Reshaping a minibinder against a four helix bundle protein

The surface this binder covered brought together three parts of the target: a stretch near its N-terminus, a loop and helix start carrying a phenylalanine and a leucine, and a C-terminal helix rich in lysines. The target was a four helix bundle protein from Bacillota, and the binder was a 94-residue miniprotein.

Target sequence: MNKNQSINIKDFRNLKVWQKAIELSDSIYEISNDFPKFEQYAIKSQIIRSCTSISANIAEGNSQFSLKRELNHINIAIGSVMETRNWLIIASRRKYITQEQFNEIDAKIEEIAKMLYGYRKKLLIYLENESEDE

Starting binder: MSKKEDVDEIFDDGYEDYSLEENIEQYGYTKEDLKILFSFLKRLKKQLKNGGNLSKKEKKEIKKDIKDVKLNIEFNKFDLKYRKKKIKKLKKEQ

Every structure and outcome here came from computation, and none from a laboratory measurement. Each step made several swaps in the working design, meaning the best binder so far, and was judged against it.

The first step made E32K, E74Y, F78K and D79Y, and predicted affinity fell sharply. The variant could not be placed reliably on the target. Of the old residues, only F78 had made substantial contact, against the target's Y126. Trading that ring for a charge may have hurt, but the simultaneous removal of three acidic groups left the cause open.

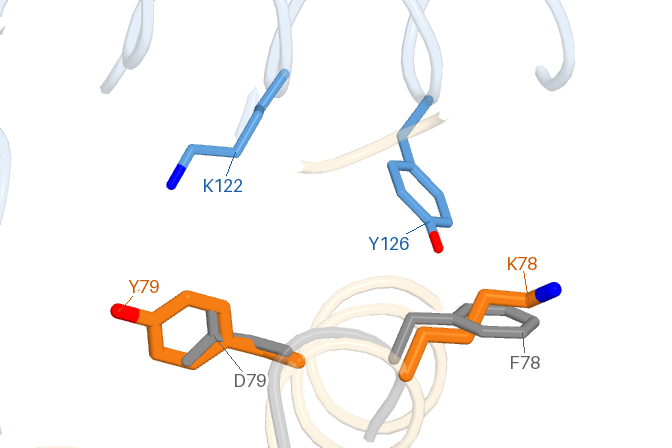
D79Y and F78K near the target's K122 and Y126, overlaid on the earlier pose, with old side chains gray, new ones orange and target residues blue. Throughout, dashed lines are the polar contacts of just the one model drawn; only those that persist from model to model count as bonds in the text.

Next came V7D, F40L, D68L and L71Y, which gave a much poorer predicted binder with no dependable pose. All four positions had been in the interface: V7 lay against the target's Y126, F40 against its F65, D68 against its S66, and L71 against its L67, Y126 and E130. No single swap could be blamed.

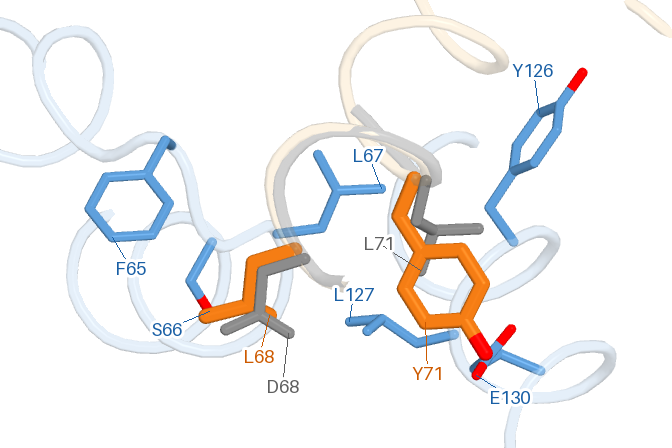
L71Y and D68L overlaid on the earlier pose, near the target's F65, S66, L67, Y126 and E130.

Step three, I10V, D68P and F75N, was predicted to be severely damaging. Its binding arrangement was uncertain. I10 had rested on the target's K121, K122 and I125, and F75 had sat among the target's L67, K122, L123 and Y126. Smaller side chains probably covered these surfaces less well, and proline may have disrupted the binder's third helix.

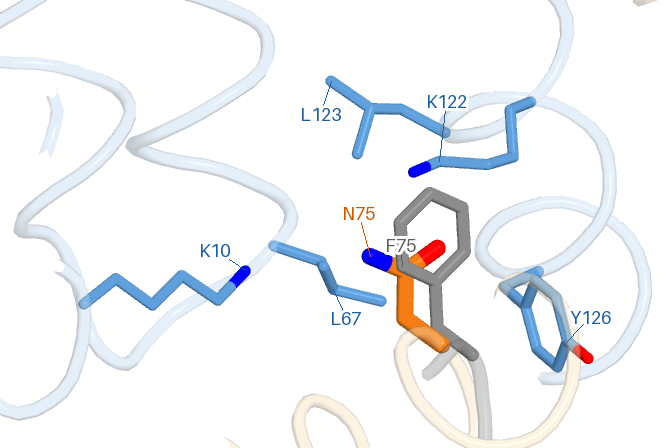
F75N beside the target's L67, K122, L123 and Y126.

With F40L, L71M and F78Y, the modelled interaction got stronger. L40 still met the target's F65, and Y78 still met its Y126. M71 kept the leucine's contacts with the target's L67 and E130, though not with Y126. Elsewhere, the binder's N72 gained a hydrogen bond to the backbone of target Q64, while its K67 lost a salt bridge to target E130. These conservative swaps may have adjusted the fit while preserving hydrophobic contact. All three entered the working design.

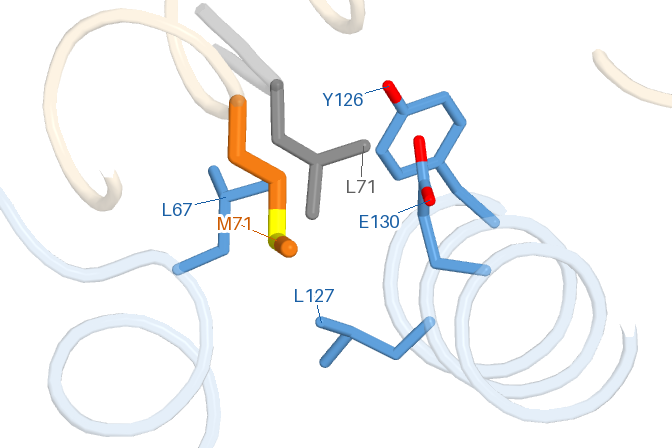
L71M with the target's L67, Y126, L127 and E130.

The swaps E5W, E25L, Y29N and E32D left predicted affinity about the same. W5 made a new contact with the target's N129, and N29 added hydrogen bonds to its N14, but L25 gave up a salt bridge to its K16. Position 32 stayed out of contact. Gains and losses may have cancelled, and the swaps were not kept.

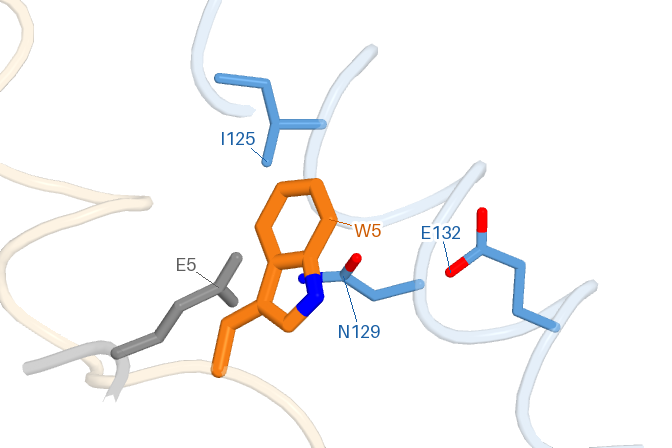
E5W near the target's I125, N129 and E132.

Step six, I36G, R43K and N76Q, was predicted to be tolerated, without any gain. In the binder's second helix, I36 had leaned on the target's N8 and I9. Glycine only grazed I9, but the binder's L37 and L40 now reached that residue, perhaps compensating. K43 and Q76 made glancing contacts, and N72 lost its bond to target Q64. The working design stayed unchanged.

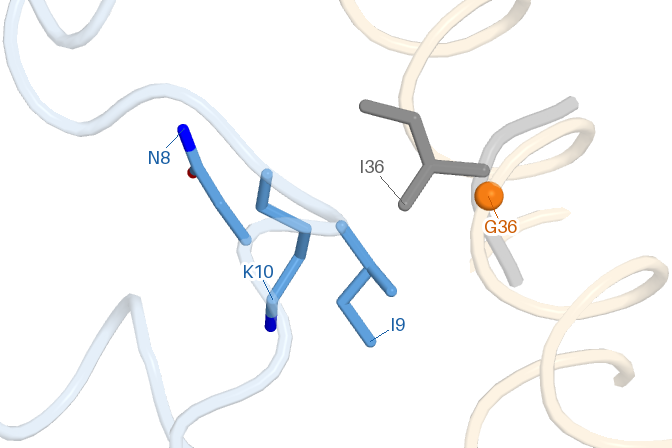
I36G beside the target's N8, I9 and K10.

After D13E, E16L, I36V and F75H, the modelled interaction got far weaker, and no trustworthy pose emerged. D13 had touched the target's G118, and E16 had formed a salt bridge with its K122, which leucine could not supply. Histidine also offered a smaller, more polar ring at position 75. Either of those two losses could have contributed.

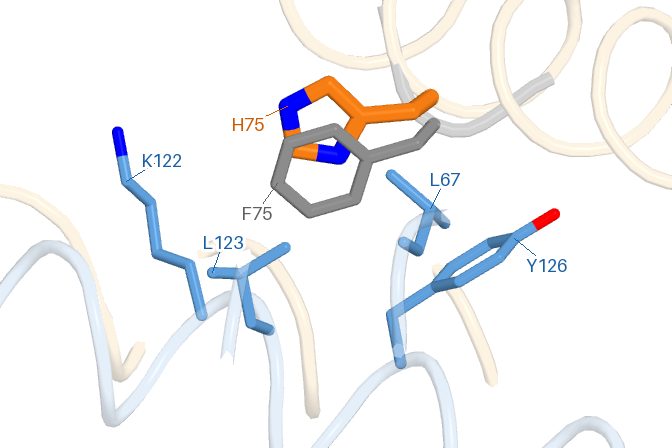
F75H overlaid on the earlier pose, among the target's L67, K122, L123 and Y126.

Step eight combined I36G, R43K and E74K, and the result was a comparable predicted binder. Again the binder's L37 and L40 met target I9 as position 36 shrank. Whereas E74 had only brushed the target's Y126, K74 lay against it and paired with the target's E130. That complementary charge brought no net benefit in this combination, which was set aside.

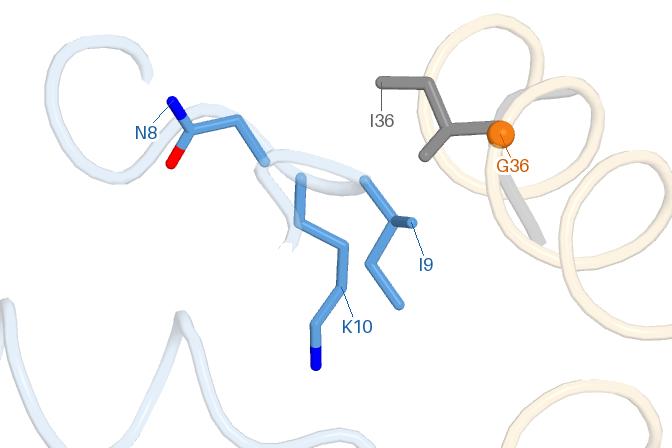
I36G with the target's N8, I9 and K10.

When I36G and E74K came with D79N, predicted affinity fell. The binder shifted on the target: K74 paired with target D133, N79 hydrogen-bonded to target K122, and the binder's D13 lost contact with target G118. The shift may have cost more than the new polar contacts returned, and the working design was retained.

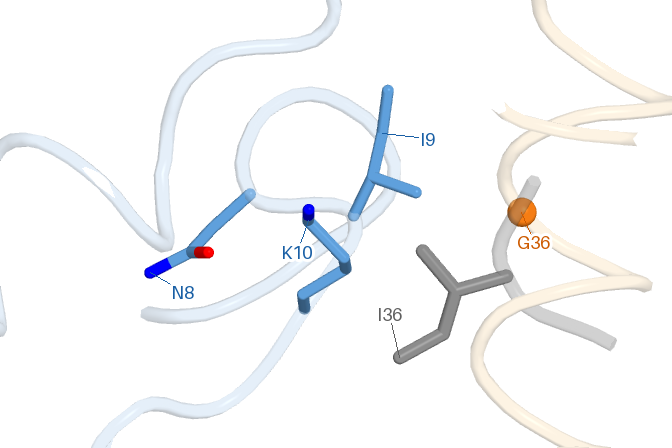
I36G near the target's N8, I9 and K10.

Step ten introduced N72V, F75W and R83T, a set predicted to be highly damaging. No convincing complex formed. N72 had hydrogen-bonded to the backbone of the target's Q64 and F65, which a valine side chain could not do, and tryptophan may have fitted poorly at position 75. Removing R83's positive charge from beside target K122 did not rescue the set.

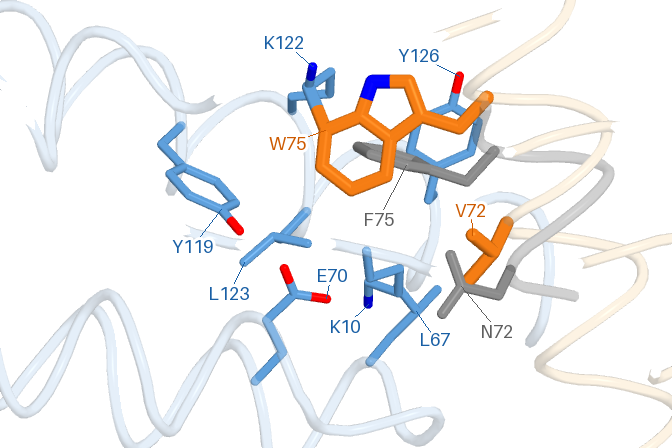
F75W and N72V with target residues including L67, K122, L123 and Y126.

The combination E5W, Y29R, F75L and Y78V made a far poorer predicted binder, whose placement was unresolved. It removed the aromatic rings at 75 and 78, both of which had met the target's Y126, and the ring at 29 beside its N14. Leucine and valine were still hydrophobic, so size and shape may have mattered too.

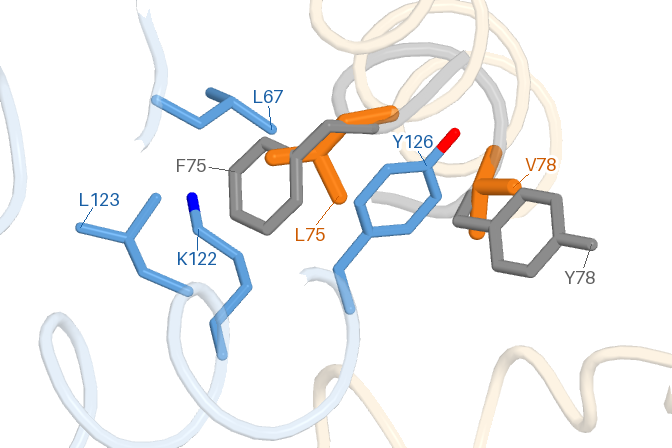
F75L and Y78V beside the target's L67, K122, L123 and Y126.

Step twelve brought I36G, N53D, E74K and Y78L, and predicted affinity rose. L78 preserved the contact with target Y126, and L40 gained target I9 as G36 largely let go of it. K74 only skimmed the target's Y126 and E130, and position 53 made no lasting contact before or after. Comparison with step eight pointed toward Y78L, N53D or keeping R43, but the contacts did not explain the gain. All four swaps were carried forward.

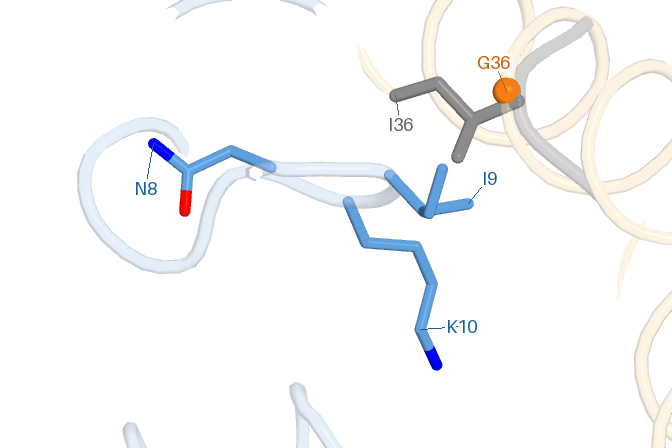
I36G alongside the target's N8, I9 and K10.

On this new working design, E22W, K67Y, K74W and L78M greatly weakened the modelled interaction, leaving no reliable pose. E22 had lain against the target's K16 and formed a salt bridge with its K20, while L78 had met its Y126. Losing an acid beside those lysines, or adding three bulky rings, may have been responsible.

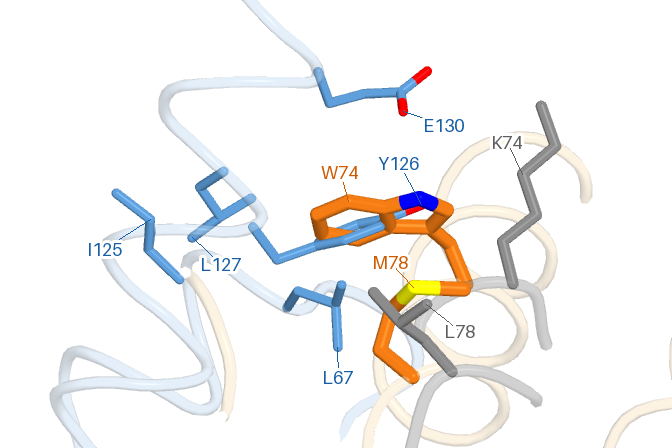
K74W and L78M overlaid on the earlier pose, near the target's L67, Y126 and E130.

With D13Q, G36I and F75Q, predicted affinity dropped steeply. Q75 kept only the target's Y126, losing its L67, K122 and L123. The restored I36 regained target N8 and I9 while L40 lost I9, and Q13 made no lasting contact. The poorly filled site around position 75 seemed the likeliest cause.

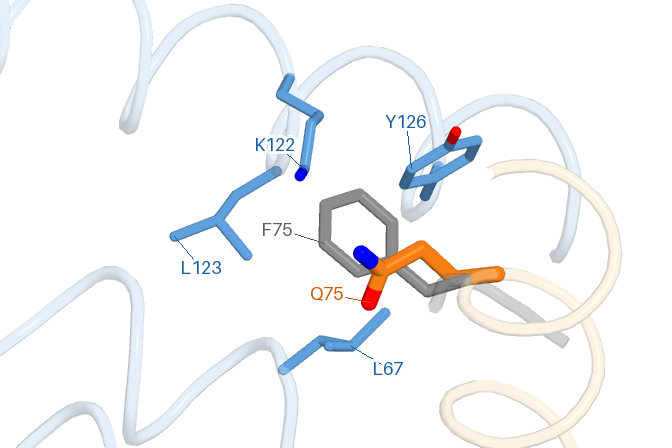
F75Q among the target's L67, K122, L123 and Y126.

Step fifteen, Q26W, K67H, F75Y and L78Y, was predicted to be very damaging. Both tyrosines kept their predecessors' contacts, and position 67 remained off the target. Q26, however, had hydrogen-bonded to the backbone of the target's N14 and K16, whereas W26 simply rested on its L15. Those lost bonds, or the cost of burying a hydroxyl at 75, could have explained the decline.

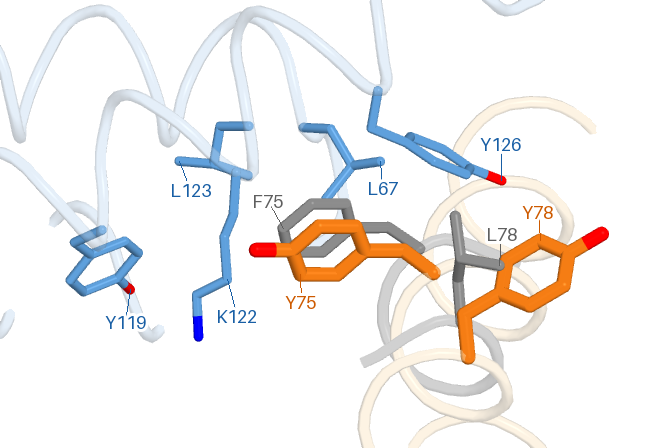
F75Y and L78Y with the target's L67, Y119, K122, L123 and Y126.

Then V7Q, G36F and M71I produced a much poorer predicted binder. F36 spread over the target's N8, I9 and K10, but the binder's L40 lost target I9 and its D68 lost target F65. Position 71 exchanged target E130 for L67, and position 7 lost its faint contacts. Bulk at 36 may have held the helix away, or branched isoleucine may have fitted less well than flexible methionine.

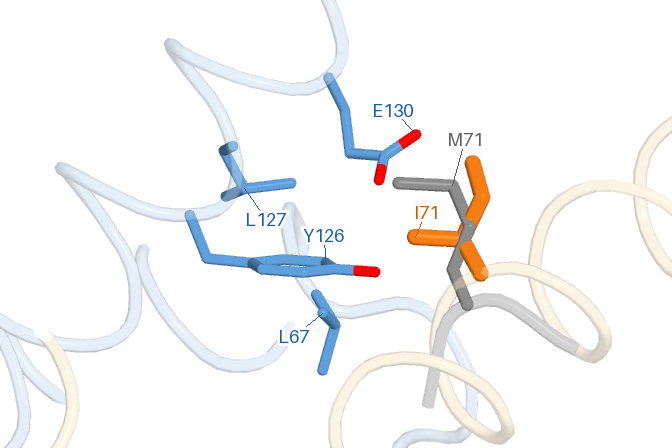
M71I near the target's L67, Y126, L127 and E130.

Step seventeen made E5I, N76Q and D79N, which together were predicted to be advantageous. None of the new side chains held a steady contact, and D79's salt bridge to target K122 disappeared. Yet the binder's I10 gained contact with that lysine, and M71 with the target's L67 and Y126. The benefit may therefore have been indirect, through a change in seating. The swaps were kept.

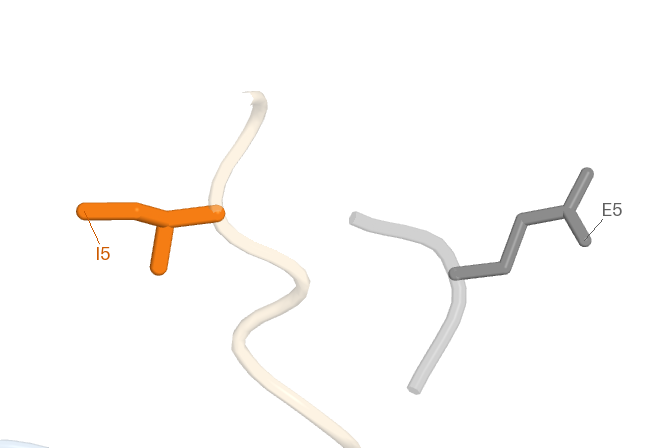
E5I, with the old binder overlaid on the new pose and no target residue close enough to draw.

That design was the best overall, and a far better predicted binder than the start. It carried E5I, I36G, F40L, N53D, L71M, E74K, N76Q, F78L and D79N.

Final binder: MSKKIDVDEIFDDGYEDYSLEENIEQYGYTKEDLKGLFSLLKRLKKQLKNGGDLSKKEKKEIKKDIKDVKMNIKFQKLNLKYRKKKIKKLKKEQ

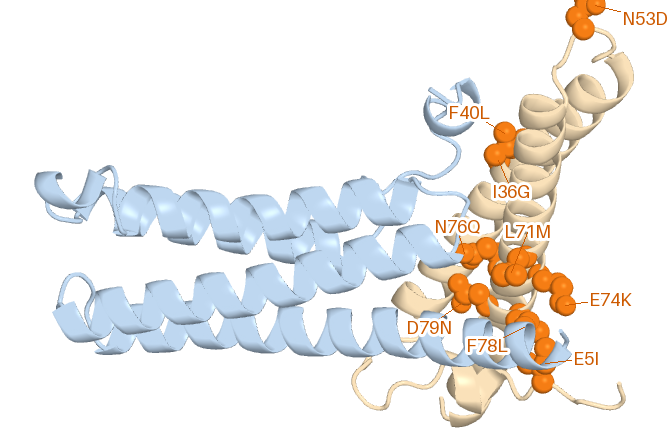
The whole final complex, with the target pale blue, the binder pale orange and side chains that differ from the start as orange spheres.

So what did this target want? The predictions favored a hydrophobic face on the binder's third helix, centred on F75 among the target's L67, K122, L123 and Y126. Every variant that replaced this phenylalanine fared far worse, although each carried other swaps too. Around it, they favored methionine at 71, leucine or an aromatic ring at 78 against target Y126, and asparagine at 72 bonding to the backbone of target F65.

On the second helix, they favored leucines at 37 and 40 against target I9, with glycine at 36 apparently leaving them room, and an acidic residue at 22 beside target K16. The binder's I10, F11 and Y15 covered more of the target's C-terminal helix. With the caution that no swap was tested alone, the predictions argued against replacing F75, putting proline in the third helix, or adding bulky rings at 22, 26 or 36. Extra salt bridges and hydrogen bonds did not reliably raise predicted affinity, and every improvement kept the central hydrophobic face intact.